Changing a nanobody against a Halomonas cupin domain

The target is a cupin domain-containing protein from Halomonas: MTRPQASSQEQINNDQVIVTRWDFPPGAETGWHRHAHDYVIVPIHDGVMLLETSDGHREVTLQAGVCYNRLEGTEHNVINNSETPFSFVEVELK

The starting binder is a nanobody (VHH): QVQLVESGGGLVQAGGSLRLSCAASGIISSINNMGWYRQAPGKERELVAGILSLSGSTYYADSVKGRFTISRDNAKNTVYLQMNSLKPEDTAVYYCAASLYTDPEYYYWGQGTQVTVSS

Here is the predicted structure of the unmutated complex.
Amino acid sequence: MTRPQASSQEQINNDQVIVTRWDFPPGAETGWHRHAHDYVIVPIHDGVMLLETSDGHREVTLQAGVCYNRLEGTEHNVINNSETPFSFVEVELK
Amino acid sequence: QVQLVESGGGLVQAGGSLRLSCAASGIISSINNMGWYRQAPGKERELVAGILSLSGSTYYADSVKGRFTISRDNAKNTVYLQMNSLKPEDTAVYYCAASLYTDPEYYYWGQGTQVTVSS
Repeated sequence: MTRPQASSQEQINNDQVIVTRWDFPPGAETGWHRHAHDYVIVPIHDGVMLLETSDGHREVTLQAGVCYNRLEGTEHNVINNSETPFSFVEVELK
Repeated sequence: QVQLVESGGGLVQAGGSLRLSCAASGIISSINNMGWYRQAPGKERELVAGILSLSGSTYYADSVKGRFTISRDNAKNTVYLQMNSLKPEDTAVYYCAASLYTDPEYYYWGQGTQVTVSS
């Protein structure tokens, strides 16, 4: 299965934080990756994303402006398995 | 902790209707979304419908669009699933589910309510 790649734009990278905007066209994915830092997700749009993890798939519902965090070591693939685009900002904490 | 209690399941003939209810209690101020999943024998649990706590936006699985409607009564912290034009394929245990925006990957689940659609 071939999915479009989500696009990323690094906005800030300094001694304290890395801030990246992620844009997901319909069907797009990040690819498998492991997070090297604790991070905060700041959704820009409402959306339902599909997470692929080693334990299976799960759907995660995002609300615009409703933030959450995760710890370093999280490993997954993030997929927009819907017909509408969504975006979020990822703030990594060094 | 969030507690979810479903009601309204039962046996109905194809083409009929049922209305499911799910009441939330506990630490409900942080609810990100509430909704419904279903699981038929031998199949994985699948999303049916949900509603976002802030915007009130709704979302549906393709298989139920146009037939099922989710709604919310904020005063009672209760969501409803109106199921119309039921088909035998809708037969499943229906689970209310909620996530908190402090950890939206973790879902709280109700006990489930059986819906059986006879042909």

The site is a stretch of target strands and loops that mixes nonpolar side chains (L51, V60, Y68) with polar and charged ones (E59, T61, Q63, R70). All three of the binder's CDR loops reach it. Residues are numbered sequentially along each chain, not by an antibody scheme. The structures and binding outcomes here are computed, with no affinity measurements behind them. Each mutant is compared with the baseline, the best design so far, which is at first the starting nanobody.

1. Problem: Binder D103, in CDR3, forms a salt bridge with target R70. What does D103Y do? Solution: The change is predicted to be harmless, but the mutant cannot be placed on the target with confidence. That leaves it doubtful whether the charge is dispensable, and the baseline stays.

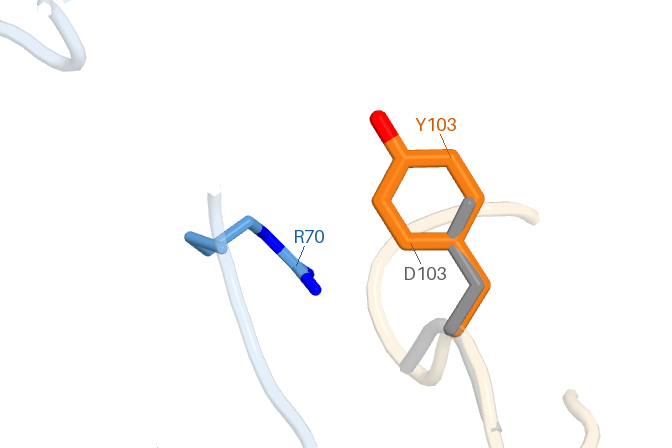
D103Y beside target R70, with the old side chain gray, the new one orange and target residues blue. Each close-up shows one of several predicted models, with close polar atoms joined by dashes; only those that persist from model to model count as bonds in the text.

2. Problem: Binder L52, in CDR2, rests against target D46 and Q63. How does L52I fare? Solution: It is predicted to weaken binding, and its position on the target is uncertain. Isoleucine branches closer to the backbone and offers these polar neighbors no bonding partner, which may make it a poorer fit. L52 is kept.

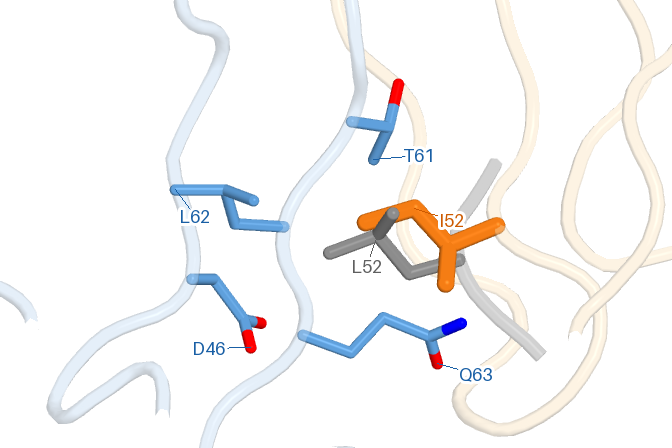
L52I with target D46, T61, L62 and Q63.

3. Problem: Near L52 in CDR2, binder L54 lies against target Q63 and V66, and its backbone hydrogen-bonds to Q63. What follows from L52R+L54H? Solution: The pair is predicted to be helpful and becomes the baseline. The binder shifts. R52 forms a salt bridge with target E59 and both touches and hydrogen-bonds to target T61, while H54 leans on Q63. Binder Y37 gains contact with target R58 and the E59 backbone, and binder Y59 meets E59. Hydrogen bonds to Q63 from binder S53 and the N32 backbone are lost. Polar side chains probably suit this polar patch better than leucines, though neither change can be credited alone.

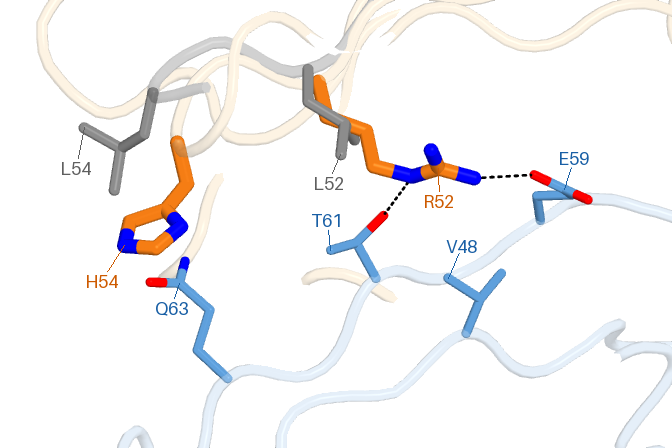
L52R+L54H with target V48, E59, T61 and Q63, the old binder laid onto the new pose.

4. Problem: In CDR3, binder T102 only grazes target Y68, while P104 sits on target V60 and Y68. What is the effect of T102V+P104N? Solution: Binding is predicted to weaken sharply, and no reliable complex emerges. Asparagine lacks the proline ring that covers this nonpolar spot and stiffens the loop, but the loss of the threonine hydroxyl could also matter. Neither change is kept.

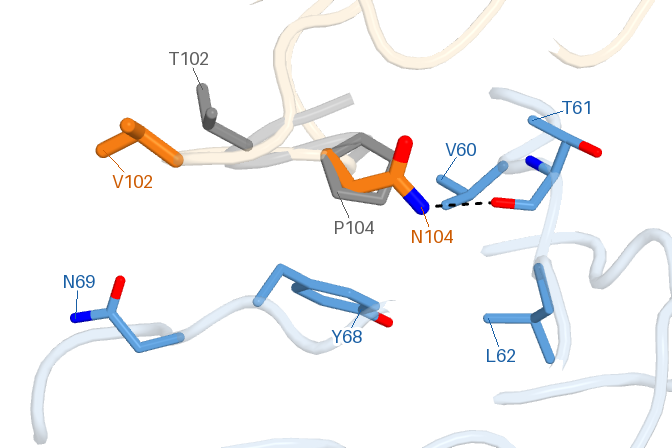
T102V+P104N with target V60, T61, L62, Y68 and N69.

5. Problem: Binder Y101, in CDR3, now makes only glancing contact with target Q63 and V66. What happens with Y101Q? Solution: This change is predicted to strengthen binding greatly, and it joins the baseline. Q101 settles against V66. Binder N33 gains hydrogen bonds to the side chain and backbone of target T61, and H54 gains one to Q63, although R52 no longer rests on T61. A slimmer polar side chain may let the neighboring loops seat better than the bulky ring does.

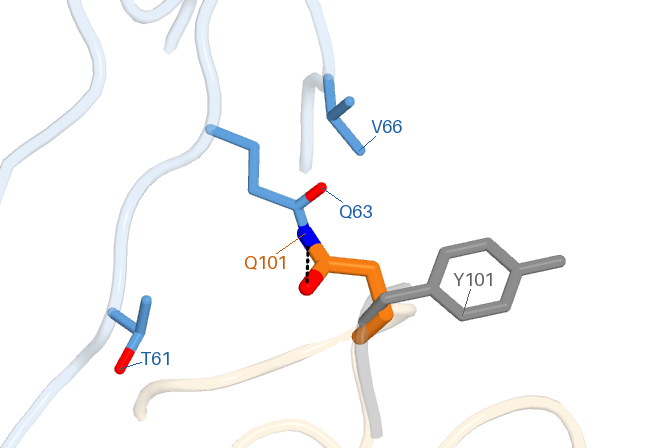
Y101Q with target T61, Q63 and V66.

6. Problem: Binder P104 covers target V60 and Y68. Next to it, E105 lies against target L51, V60, Y68 and R70, hydrogen-bonds to Y68, pairs with the charge of R70 and bonds through its backbone to target R58. How does P104N+E105V compare? Solution: It is predicted to be very harmful, with no dependable placement, and is dropped. Valine cannot replace the glutamate's reach or charge, but P104N may share the blame.

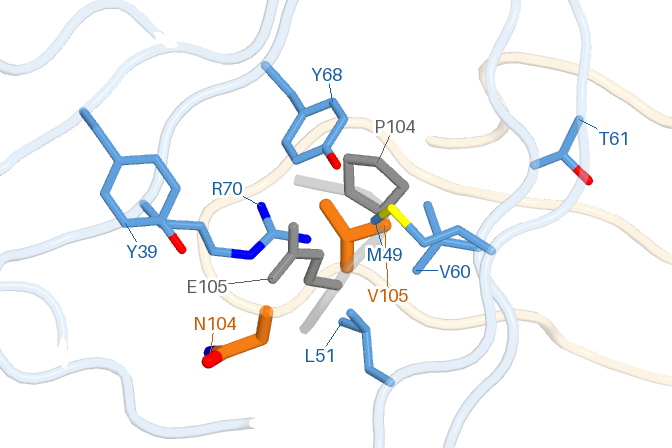
P104N+E105V with target Y39, M49, L51, V60, T61, Y68 and R70.

7. Problem: Binder Y59, in CDR2, rests on target E59. What does removing its hydroxyl with Y59F do? Solution: Weaker binding is predicted, so the tyrosine stays. F59 still touches E59, binder N33 trades its hydrogen bond to the target T61 backbone for one to the E59 backbone, and R52 returns to T61. These small rearrangements do not clearly explain the loss.

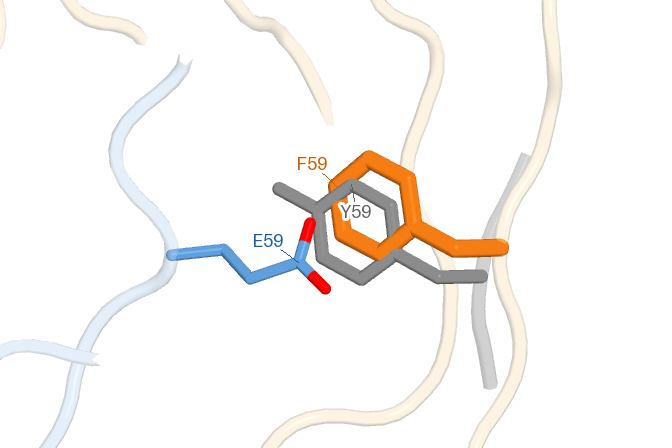
Y59F with target E59.

8. Problem: In the present baseline, binder D103 both lies against target R70 and forms a salt bridge with it. What does D103Y do in this setting? Solution: Here it is predicted to be very harmful and is discarded. Y103 merely brushes target N69, the R70 contacts are gone, and binder N33 loses its bond to the target T61 backbone. The charge pair seems to matter in this better-seated binder, although the same change looks neutral in the uncertain model of mutant 1.

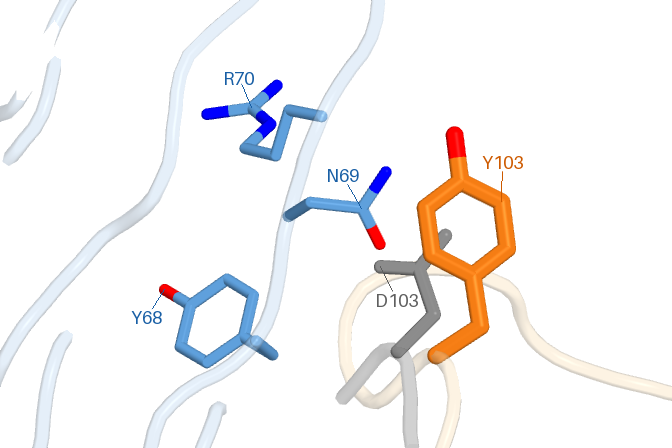
D103Y with target Y68, N69 and R70.

9. Problem: Binder Y107, in CDR3, lies along target R58 and hydrogen-bonds to the backbone of target E59. What comes of Y107K? Solution: It is predicted to weaken binding severely, and the binder finds no convincing position. Lysine gives up the ring and hydroxyl and brings a positive charge near R58, any of which could hurt. The baseline stands.

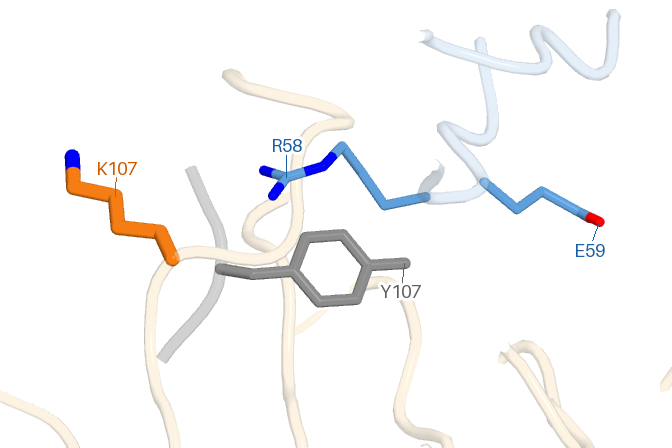
Y107K with target R58 and E59, the mutant laid onto the earlier design's pose.

10. Problem: Arginine has a flat end group that can stack and donate hydrogen bonds. How does Y107R fare against the same target R58 and E59 backbone? Solution: It too is predicted to be very harmful, again without a trustworthy complex. Together, the two mutants suggest that this spot prefers a neutral aromatic side chain to a flexible positive one. Y107 remains.

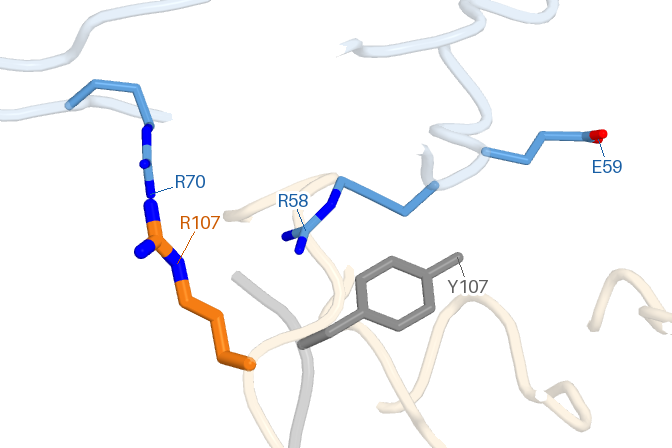
Y107R with target R58, E59 and R70, the mutant laid onto the earlier design's pose.

11. Problem: Binder N32, in CDR1, hydrogen-bonds to the target T61 backbone, and E105 bonds with target Y68 and R70 beside L51 and V60. What does N32Q+E105W do? Solution: A large loss of binding is predicted, the placement is unresolved, and the mutant is set aside. Tryptophan is bulky and uncharged, and glutamine may overreach the backbone partner. Their effects cannot be separated.

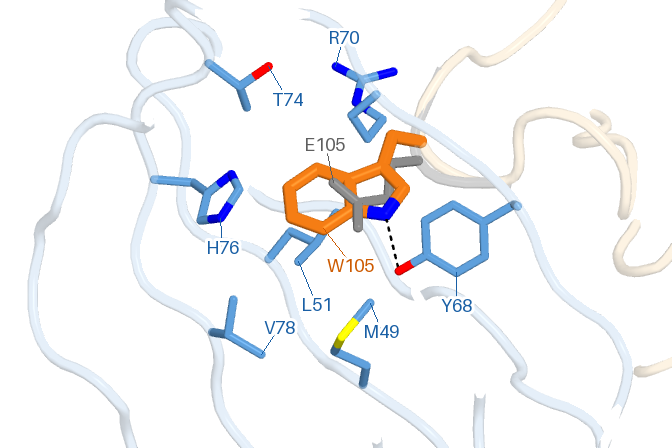
E105W with target M49, L51, Y68, R70, T74, H76 and V78.

12. Problem: Binder N32 holds the target T61 backbone, while Y106, in CDR3, scarcely reaches target R70. What is the result of N32D+Y106A? Solution: The pair is predicted to be very harmful and gives no credible complex, so the baseline is unchanged. Aspartate cannot donate a hydrogen bond as asparagine does, and Y106 might support the loop's shape. Either could be responsible.

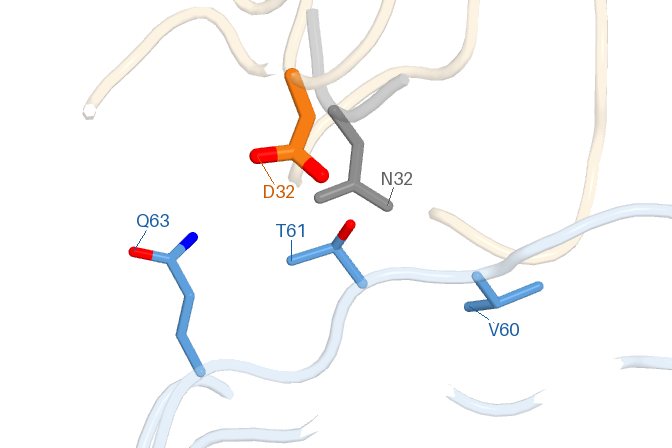
N32D with target V60, T61 and Q63.

13. Problem: Binder Q101 touches target V66, and E105 spans target L51, V60, Y68 and R70. How does Q101F+E105G perform? Solution: Binding is predicted to weaken greatly, with the binder's location left in doubt. Glycine removes every side-chain contact at 105, while phenylalanine puts a bulky ring back at 101. Both may contribute, and neither is carried forward.

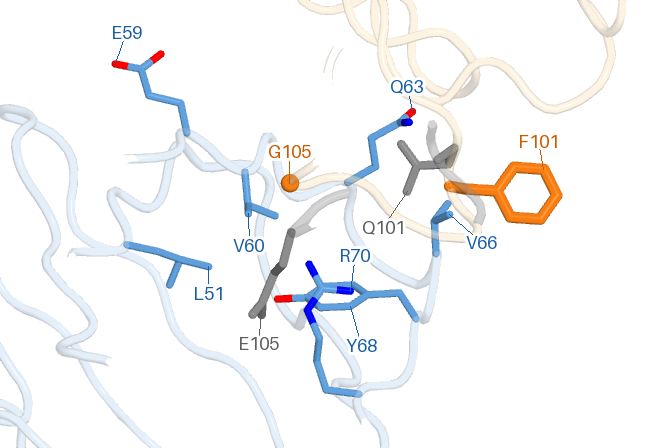
Q101F+E105G with target L51, E59, V60, Q63, V66, Y68 and R70.

14. Problem: What happens when binder Q101, resting on target V66, is shortened by Q101A? Solution: The change is predicted to be very harmful and is not kept. A101 hardly reaches target Q63 or V66. Binder N33 loses its hydrogen bonds to target T61, H54 loses its bond to Q63, and R52 rests on T61 again. This reverses the rearrangement in mutant 5, so removing bulk is apparently not enough.

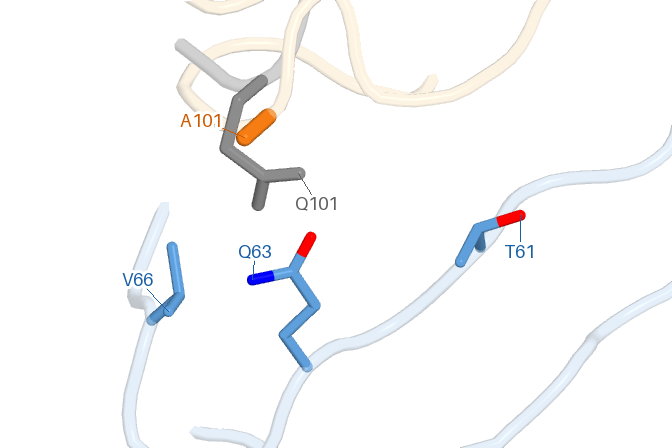
Q101A with target T61, Q63 and V66.

15. Problem: Binder R52 lies against target V48 and forms a salt bridge with target E59. What does R52F do? Solution: It is predicted to weaken binding markedly, and no firm placement is found. A ring might cover V48, but it cannot pair with E59, so the long, positive side chain is probably important in itself. R52 stays.

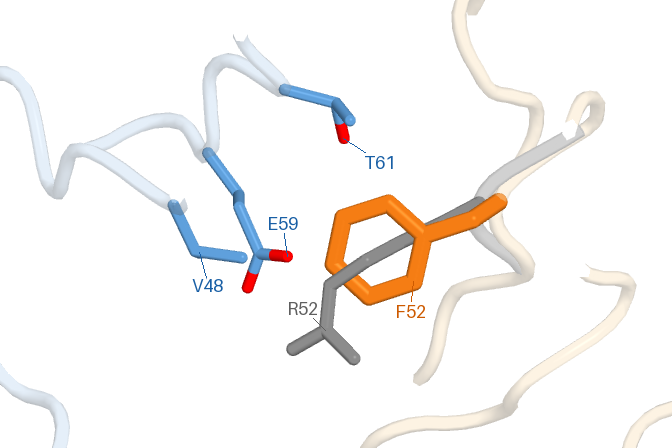
R52F with target V48, E59 and T61, the mutant laid onto the earlier design's pose.

16. Problem: Binder Q101 contacts target V66, close to target Q63. What is the effect of Q101D? Solution: It is predicted to strengthen binding and enters the baseline. D101 hydrogen-bonds to Q63 in place of the V66 contact. Binder N32 now rests on target T61, while N33 loses its bond to that residue's backbone. A compact polar group that bonds directly to Q63 seems to suit this position better than tyrosine, alanine or glutamine.

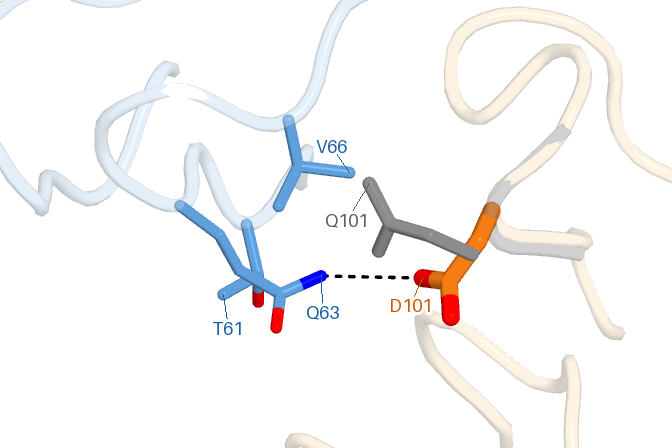
Q101D with target T61, Q63 and V66.

17. Problem: Binder E105 now touches target M49, L51, V60, Y68 and R70, with a hydrogen bond to Y68 and a salt bridge to R70. What does the similarly shaped but neutral E105Q do? Solution: It is predicted to be harmful, and E105 is retained. Q105 keeps the Y68 bond and most of the packing, but loses the salt bridge and the M49 contact. The negative charge likely adds something that shape alone does not.

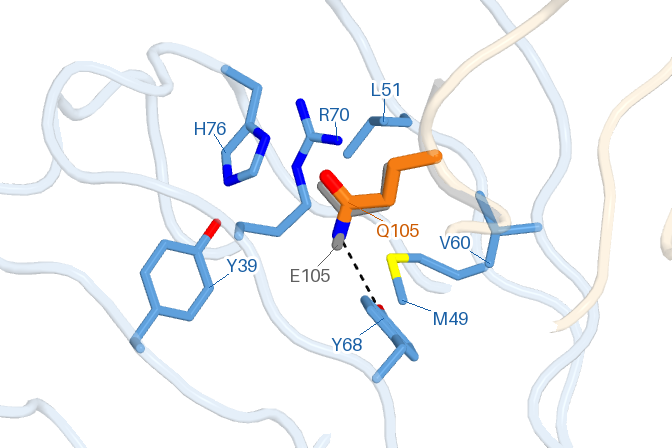
E105Q with target Y39, M49, L51, V60, Y68, R70 and H76.

The best design overall is mutant 16, which carries L52R+L54H+Y101D: QVQLVESGGGLVQAGGSLRLSCAASGIISSINNMGWYRQAPGKERELVAGIRSHSGSTYYADSVKGRFTISRDNAKNTVYLQMNSLKPEDTAVYYCAASLDTDPEYYYWGQGTQVTVSS

It is predicted to bind much more strongly than the starting nanobody, and its interface is modelled with confidence.

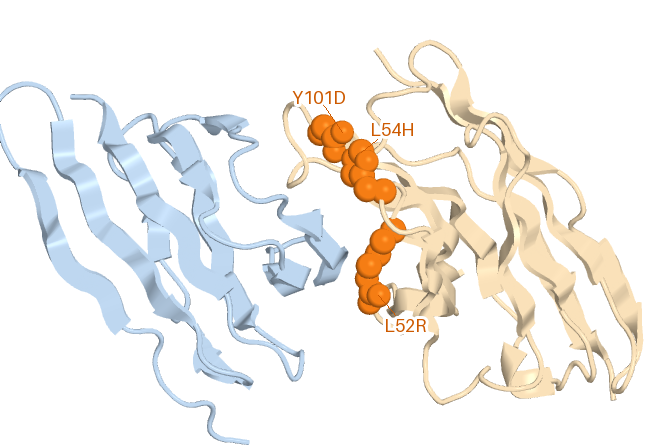
The whole final complex, with the target pale blue, the binder pale orange and the side chains that differ from the start as orange spheres.

The predictions favor a binder that answers the target's charges. Target R70 wants acidic partners, supplied by binder D103 and E105, the latter long enough to cover target M49, L51 and V60 and bond to Y68. Target E59 wants a long, positive side chain at binder 52, with tyrosine preferred to phenylalanine at binder 59. A framework salt bridge from binder R45 to target D55 also appears, though no mutant tests it.

Around target T61 and Q63, the models favor polar groups that can hydrogen-bond: binder N32, N33, H54 and a compact D101. Rings suit the other contacts, with binder P104 on target V60 and Y68 and binder Y107 along target R58. The support for N32, H54 and P104 is less direct, since they are changed only in pairs.

On these predictions, avoid nonpolar side chains at binder 52, a bulky ring or alanine at 101, loss of the negative charge at 103 or 105, and a positive charge at 107.